Engineer: The target is the bacterial protein-export protein SecB: MTDNNSNSNSNSPTPDQTNPDNQATGPDTEAARPVFTLQRVYLKDCSLEAPHAPHIFLEKEEPQLEFQLDTAEQELGNNLVEVLIRCTVTCRFGDRIGFLVEANEAAIFEIANVSDEQRTLLKGITCPTIVYPYLRANLSDLIQRSSFPPFHLAEINWEAFYQQKQAKMAESAATRQ

The starting minibinder is: GILLKIYERKLSDNTRIDVLLTQERDEHGEIVHVVRVLNVTKPPGEPEVIAVVVLSYQFKDLKEAEAKYEEQKRIEQNQ

The two are predicted to dock like this:
Amino acid sequence: MTDNNSNSNSNSPTPDQTNPDNQATGPDTEAARPVFTLQRVYLKDCSLEAPHAPHIFLEKEEPQLEFQLDTAEQELGNNLVEVLIRCTVTCRFGDRIGFLVEANEAAIFEIANVSDEQRTLLKGITCPTIVYPYLRANLSDLIQRSSFPPFHLAEINWEAFYQQKQAKMAESAATRQ
Amino acid sequence: GILLKIYERKLSDNTRIDVLLTQERDEHGEIVHVVRVLNVTKPPGEPEVIAVVVLSYQFKDLKEAEAKYEEQKRIEQNQ
Repeated sequence: MTDNNSNSNSNSPTPDQTNPDNQATGPDTEAARPVFTLQRVYLKDCSLEAPHAPHIFLEKEEPQLEFQLDTAEQELGNNLVEVLIRCTVTCRFGDRIGFLVEANEAAIFEIANVSDEQRTLLKGITCPTIVYPYLRANLSDLIQRSSFPPFHLAEINWEAFYQQKQAKMAESAATRQ
Repeated sequence: GILLKIYERKLSDNTRIDVLLTQERDEHGEIVHVVRVLNVTKPPGEPEVIAVVVLSYQFKDLKEAEAKYEEQKRIEQNQ
């Protein structure tokens, strides 16, 4: 009744709780454990231009921002894939460029023992969702290093992004028939 | 880059599709021509415009890029 009755075996880690999890090296059957792990995140490329500094810092006009997003994927073999987000940010004060920033944030993921459909969704939705916060941080840092205030980058619905890309690809393929 | 052609199709007060043909330089500094289809949104209450690239095609040959631009433009015109 007490913890005595459910002694060390009841309330402590038991061998049962460590079995299949610790021994995922058993036969590679349908029990093979799905793998989805972030291996590495890196800023692959970036640029910052402020072509009208220093005079642009005297401008009083309200800043106008546009950012452009794209993604790319590259299979690397051995269940590894690189997923990349490219973002270009253009800030204008009236007709003059305040700054131009581009950043390519990439990550390597291991994805194994999942269906092809699941792998496609992970690459198209989950991976960009994971990479994007790193990209946002690097963009904000680059903008601040040019003496501009940080701008808040928008939240992105990566599932909607993925669906838009798939729909457009299907339209393009059908038209070529 | 240099904007060579643009076609826009309004979807709502806050959204549109843009088809662009631009002249750009690749990672080696060589001239390339890029056709992009963008979903463009102005979030309510935000100062920023967000353009999401839903398709992107790159060509060295301008005529091939112009053909792809016209193909993508035609697809959007038929919506």

Analyst: All structures and changes in binding here are predictions, not measurements.

Engineer: With p.Leu55Trp, in the binder's fourth strand, is binding tightened or loosened?

Analyst: Greatly loosened, by prediction. Leu55 rests against Lys168 and Met169 on a target helix, whereas the tryptophan variant has no reliable bound arrangement. Its large ring probably does not fit there. The starting design remains the parent, the best so far.

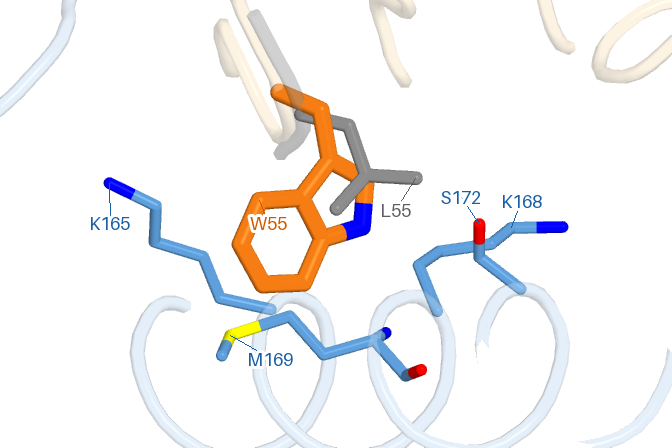
Binder substitution p.Leu55Trp is overlaid on the parent's pose, with the old side chain gray, the new one orange, and target residues Lys165, Lys168, Met169 and Ser172 blue. Only one of the repeated predictions is pictured each time, with dashes for its possible hydrogen bonds; the text goes by what most predictions agree on, which may be fewer bonds.

Engineer: Explain briefly how p.Val49Leu, on the same strand, changes binding.

Analyst: It severely erodes predicted binding. Val49 makes backbone hydrogen bonds with target Leu65 and Phe67 and touches Glu66. With leucine, the binder cannot be placed confidently. Valine branches next to the backbone and favors strands, so it may support this pairing better.

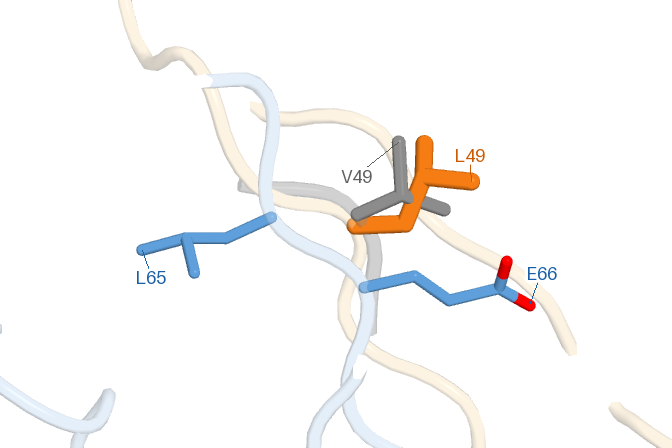
Here p.Val49Leu is overlaid on the parent's pose beside target Leu65 and Glu66.

Engineer: What does p.Asn39Asp, in the third strand, do to binding?

Analyst: Nothing notable; modelled binding holds steady. Asn39 hydrogen-bonds to target Gln164, which aspartate only grazes. That bond seems to contribute little, and the parent stays.

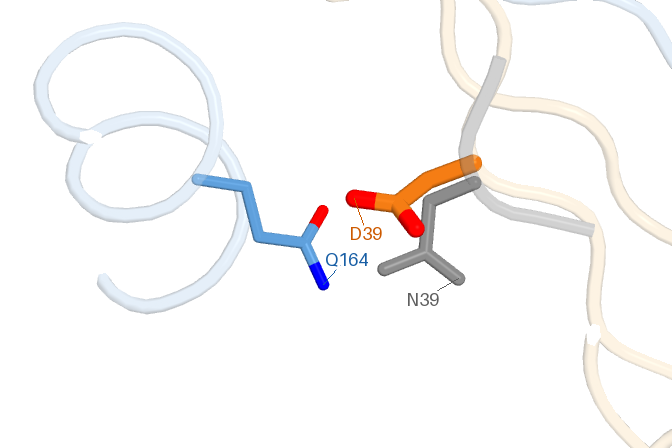
The substitution p.Asn39Asp appears with target Gln164.

Engineer: Does p.Val54His, in the fourth strand, tighten or loosen binding?

Analyst: It is predicted to loosen it sharply. Val54 nestles against target Gln164, Lys165 and Lys168, and histidine leaves no credible complex. A rigid, polar ring may sit poorly against the hydrocarbon stems of those side chains.

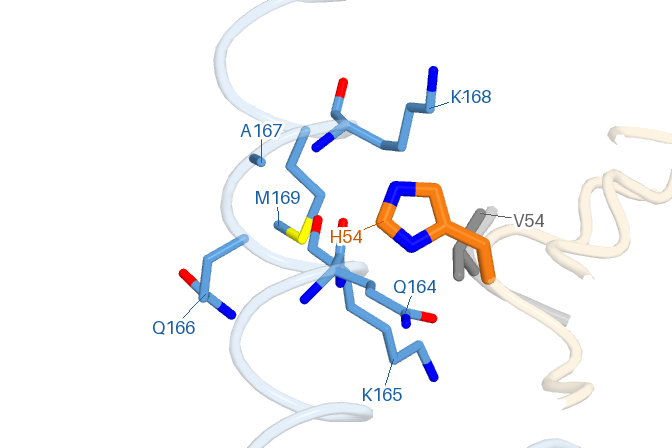
An overlay on the parent's pose shows p.Val54His along target residues Gln164 to Met169.

Engineer: How does p.Val54Glu change binding?

Analyst: It erodes computed binding heavily, leaving no dependable pose. Target Lys165 and Lys168 might seem to invite an acid, but the position valine fills apparently needs nonpolar packing more than an opposite charge.

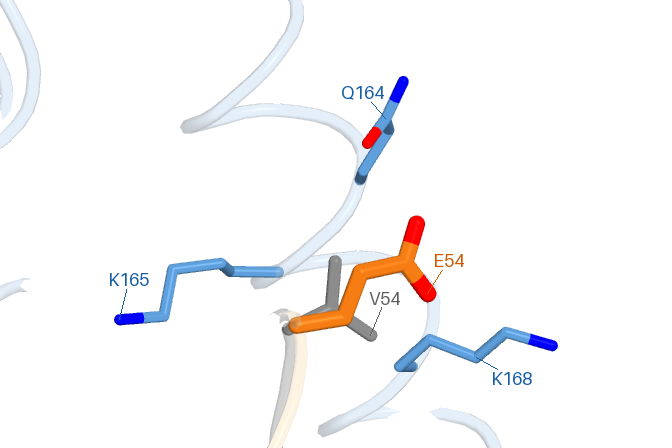
Target Gln164, Lys165 and Lys168 accompany p.Val54Glu, superimposed on the parent's pose.

Engineer: What does p.Leu55Glu do to binding?

Analyst: It greatly weakens predicted binding. Leucine's packing against target Lys168 and Met169 gives way to an uncertain placement. Taken with the tryptophan round, this suggests a need for a moderately sized hydrophobic side chain.

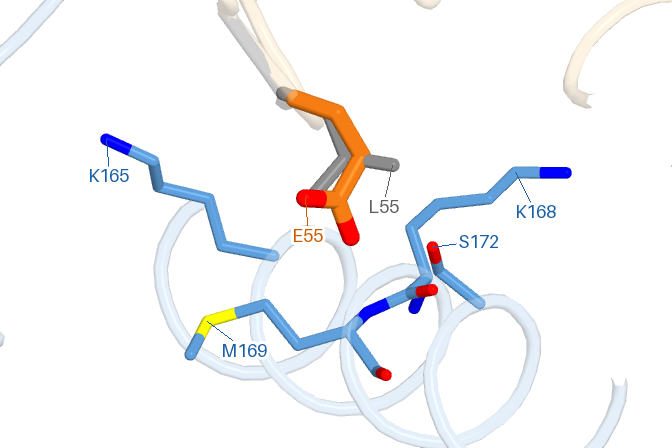
Laid onto the parent's pose, p.Leu55Glu appears with target Lys165, Lys168, Met169 and Ser172.

Engineer: With p.Ile17Phe, in the second strand, is binding tighter or looser?

Analyst: Far looser in the model. Ile17 only brushes target Lys168, so its contacts do not explain why the variant has no convincing pose. The larger ring might disturb the binder's own packing.

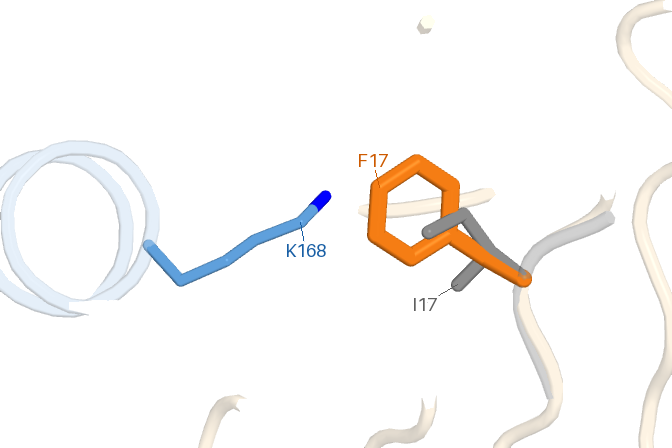
Here p.Ile17Phe is superimposed on the parent's pose near target Lys168.

Engineer: Explain how p.Arg36Asn, in the third strand, changes binding.

Analyst: It erodes expected binding severely. Arg36 lies near target Arg86, so removing its charge might relieve repulsion, yet no trustworthy complex emerges. The contacts do not account for this; perhaps asparagine supports the strand poorly.

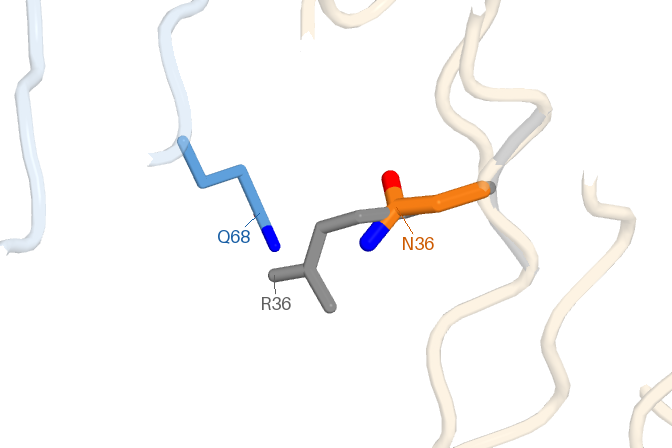
Target Gln68 is drawn with p.Arg36Asn, overlaid on the parent's pose.

Engineer: What does p.Val54Leu do to binding?

Analyst: It greatly strengthens predicted binding, and this variant becomes the parent. Leucine keeps valine's contacts with target Gln164 and Lys168 and trades Lys165 for Phe161. Elsewhere, binder Glu48 loses touch with target Leu65. Reaching the aromatic ring with a longer nonpolar side chain plausibly explains the gain, and fits the poor showing of histidine and glutamate.

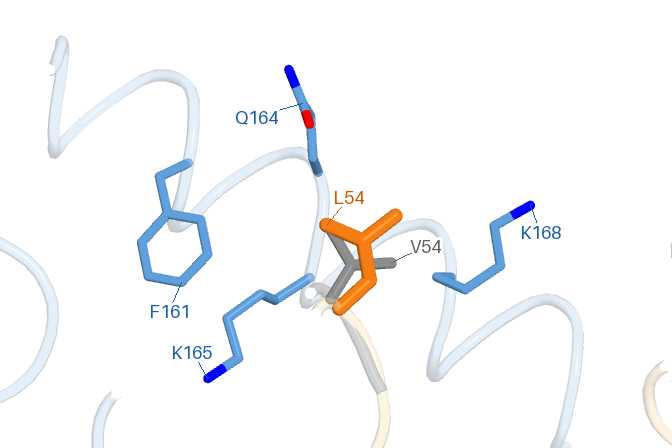
The substitution p.Val54Leu appears among target Phe161, Gln164, Lys165 and Lys168.

Engineer: With p.Tyr57Arg, in the fourth strand, is binding tightened or loosened?

Analyst: Loosened a great deal, by prediction. Tyr57 hydrogen-bonds to target Ser172, while the arginine variant lacks a settled pose. Arginine can also donate hydrogen bonds, so the ring's shape or its neutrality may be what matters.

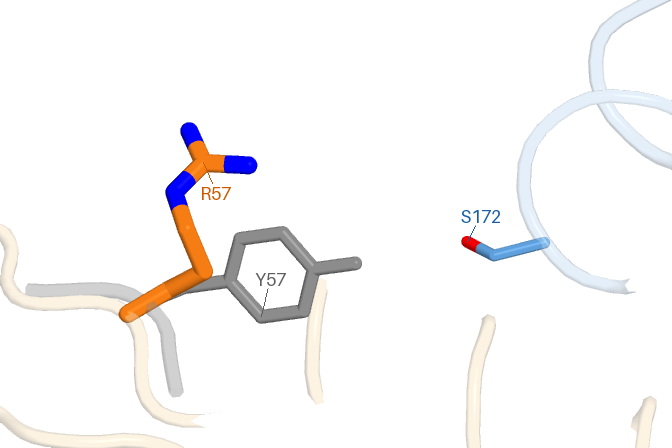
An overlay on the parent's pose shows p.Tyr57Arg with target Ser172.

Engineer: Briefly, how does p.Glu48Tyr, in the loop before that strand, change binding?

Analyst: It boosts modelled binding and is carried forward. Glutamate leans only on target Phe67. Tyrosine packs against target Leu65, Phe67 and Leu153, and hydrogen-bonds to the backbone of His152 and Ala154. Its ring likely suits the hydrophobic patch between the target's strand and loop, while its hydroxyl offers the backbone a polar partner.

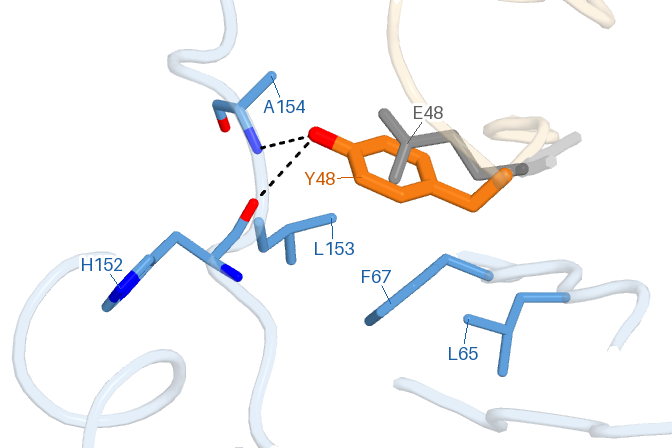
Target Leu65, Phe67, His152, Leu153 and Ala154 are drawn around p.Glu48Tyr.

Engineer: What does p.Glu71Leu, in the binder's helix, do to binding?

Analyst: Predicted binding holds steady, so the parent stays. In this parent, Glu71 only skims target Ser172 and Arg176. Leucine meets the target's terminal Gln177, while binder Leu38 loses contact with target Gln68. The exchange seems to offer no net benefit.

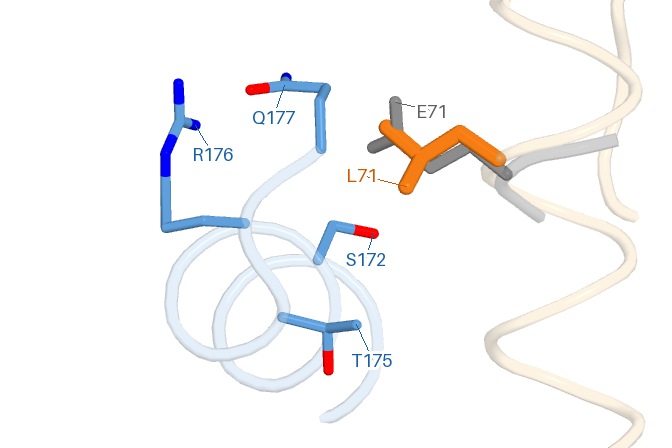
Here p.Glu71Leu appears with target Ser172, Thr175, Arg176 and Gln177.

Engineer: Does p.Ile50Val, in the fourth strand, tighten or loosen binding?

Analyst: Seemingly neither, in the model. Ile50 sits against target Leu153 and Ile156; the shorter valine makes only glancing contact with these and with Phe67 and Leu69. Its similar branching and nonpolar character may suffice. The parent keeps isoleucine.

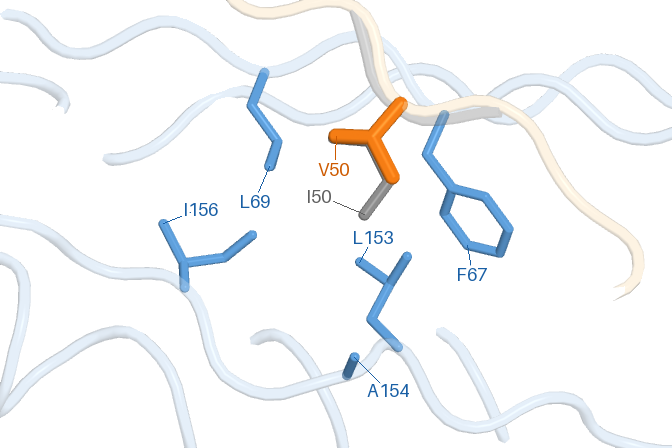
The substitution p.Ile50Val is shown with target Phe67, Leu69, Leu153, Ala154 and Ile156.

Engineer: Explain how p.Val52Leu, further along that strand, changes binding.

Analyst: It boosts predicted binding and joins the parent. Valine touches target Phe161, and leucine reaches Leu69 as well, probably filling hydrophobic space between the target's helix and strand. Binder Ala51 and Val53 gain packing against target Glu66 and Leu69 respectively, though binder Leu38 loses target Gln68.

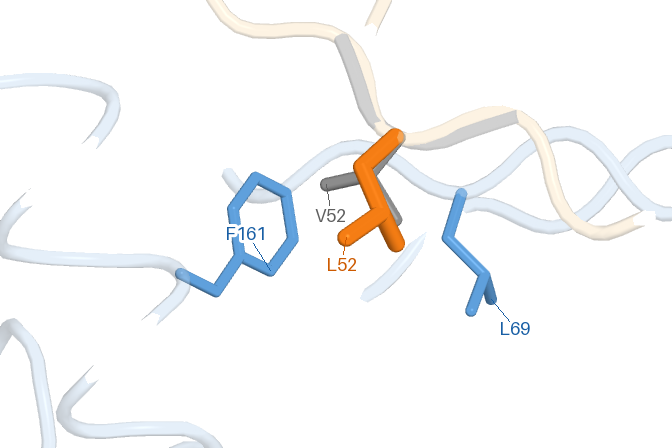
Target Leu69 and Phe161 appear beside p.Val52Leu.

Engineer: What does the neighboring p.Ala51Ser do to binding?

Analyst: Nothing notable is predicted, and alanine stays. Both residues make backbone hydrogen bonds with target Phe67 and Leu69 and touch Gln68. Serine replaces packing against target Glu66 with a hydrogen bond, which may only repay the cost of displacing water.

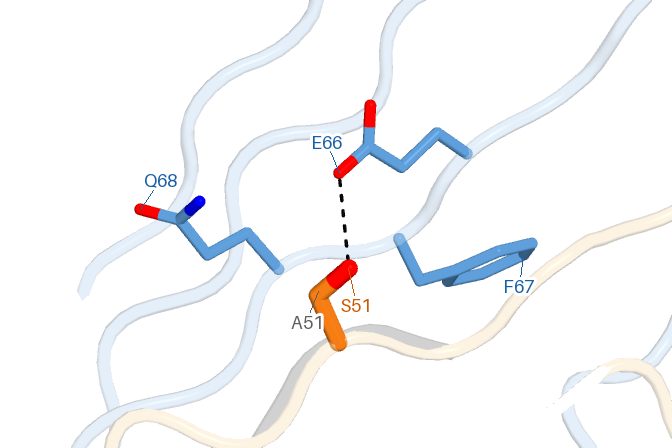
Here p.Ala51Ser is drawn with target Glu66, Phe67 and Gln68.

Engineer: With p.Ile50Asp, is binding tightened or loosened?

Analyst: Sharply loosened, by prediction. Isoleucine packs against target Ile156, whereas aspartate scarcely reaches Phe67 and Ala154. Binder Tyr48 also loses target Leu153, and its hydrogen bond to Ala154 becomes simple packing. New contacts from binder Val37 and Leu38 to target Lys168 and Gln68, respectively, do not compensate. Since valine is tolerated, the likely problem is a charge in hydrophobic surroundings.

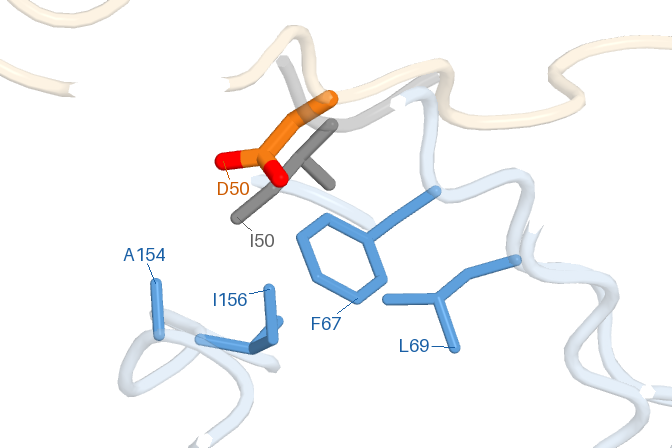
The substitution p.Ile50Asp appears with target Phe67, Leu69, Ala154 and Ile156.

Engineer: How does p.Leu20Arg, in the second strand, change binding?

Analyst: It boosts computed binding, giving a new parent. Leu20 has no consistent contact with the target, but arginine forms a salt bridge with target Glu66. Binder Val37 also gains contact with target Lys168, and binder Leu38 with target Gln68. Arginine's reach and complementary charge probably drive the improvement.

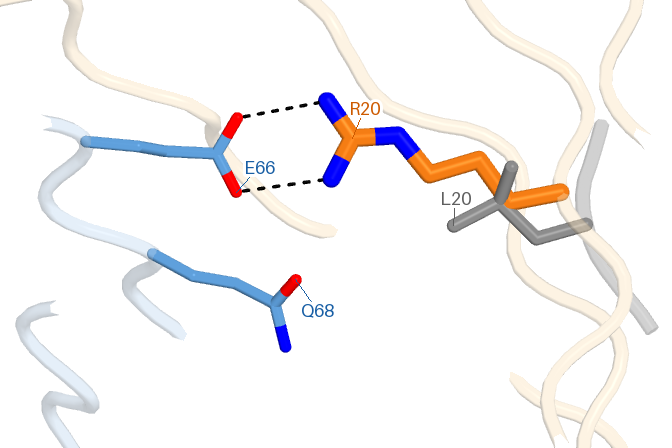
Target Glu66 and Gln68 are shown with p.Leu20Arg.

Engineer: What does p.Ile75Leu, in the binder's helix, do to binding?

Analyst: Expected binding stays about the same, and the parent is unchanged. Either side chain lies against target Ser172 and Thr175, suggesting that the branching matters little here.

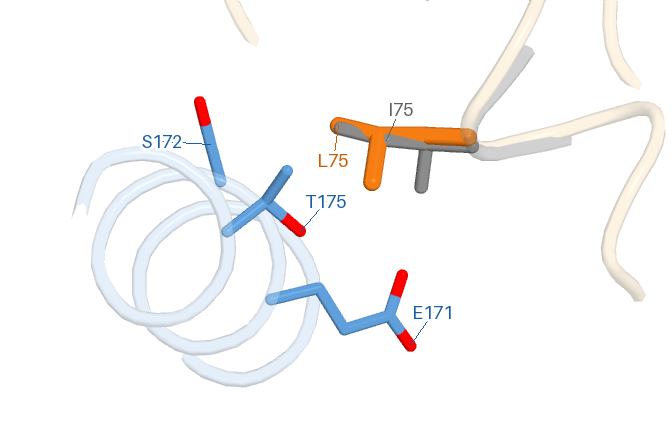
Here p.Ile75Leu appears beside target Glu171, Ser172 and Thr175.

Engineer: Which design ranks highest overall?

Analyst: The one carrying p.Leu20Arg/p.Glu48Tyr/p.Val52Leu/p.Val54Leu, predicted to bind far better than the start and with a confidently modelled interface: GILLKIYERKLSDNTRIDVRLTQERDEHGEIVHVVRVLNVTKPPGEPYVIALVLLSYQFKDLKEAEAKYEEQKRIEQNQ

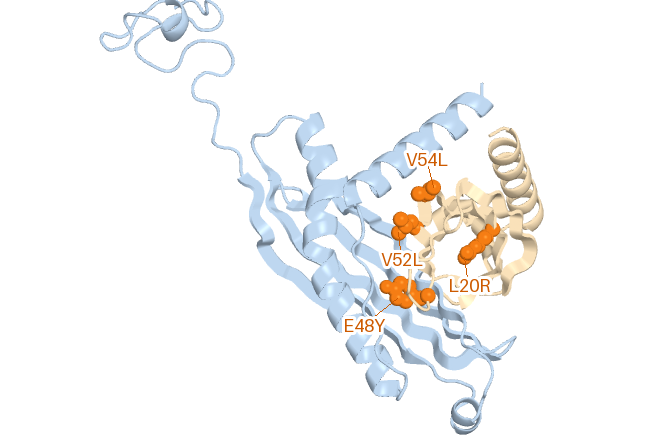
The whole final complex shows the target in pale blue and the binder in pale orange, with side chains that differ from the start as orange spheres.

Engineer: What does this target want from a binder?

Analyst: The predictions favor a strand that pairs with target Leu65 to Leu69 through the backbone of binder Val49, Ala51 and Val53. Along it, they favor medium-sized nonpolar side chains: isoleucine or valine at 50, leucines at 52 and 54 reaching target Phe161, and leucine at 55 against target Lys168 and Met169. Around that core, they favor binder Tyr48 bridging the target's strand and loop, binder Tyr57 meeting target Ser172, and binder Arg20 pairing with target Glu66.

They disfavor acids at binder positions 50, 54 and 55, even where target lysines are near, along with histidine at 54, tryptophan at 55 and arginine at 57. Extra size helps only in some places: binder position 49 prefers valine to leucine, and 17 prefers isoleucine to phenylalanine. Binder Arg36 also fares much better than asparagine, despite the like charge nearby. The substitutions tried at binder positions 39, 51, 71 and 75 make little predicted difference.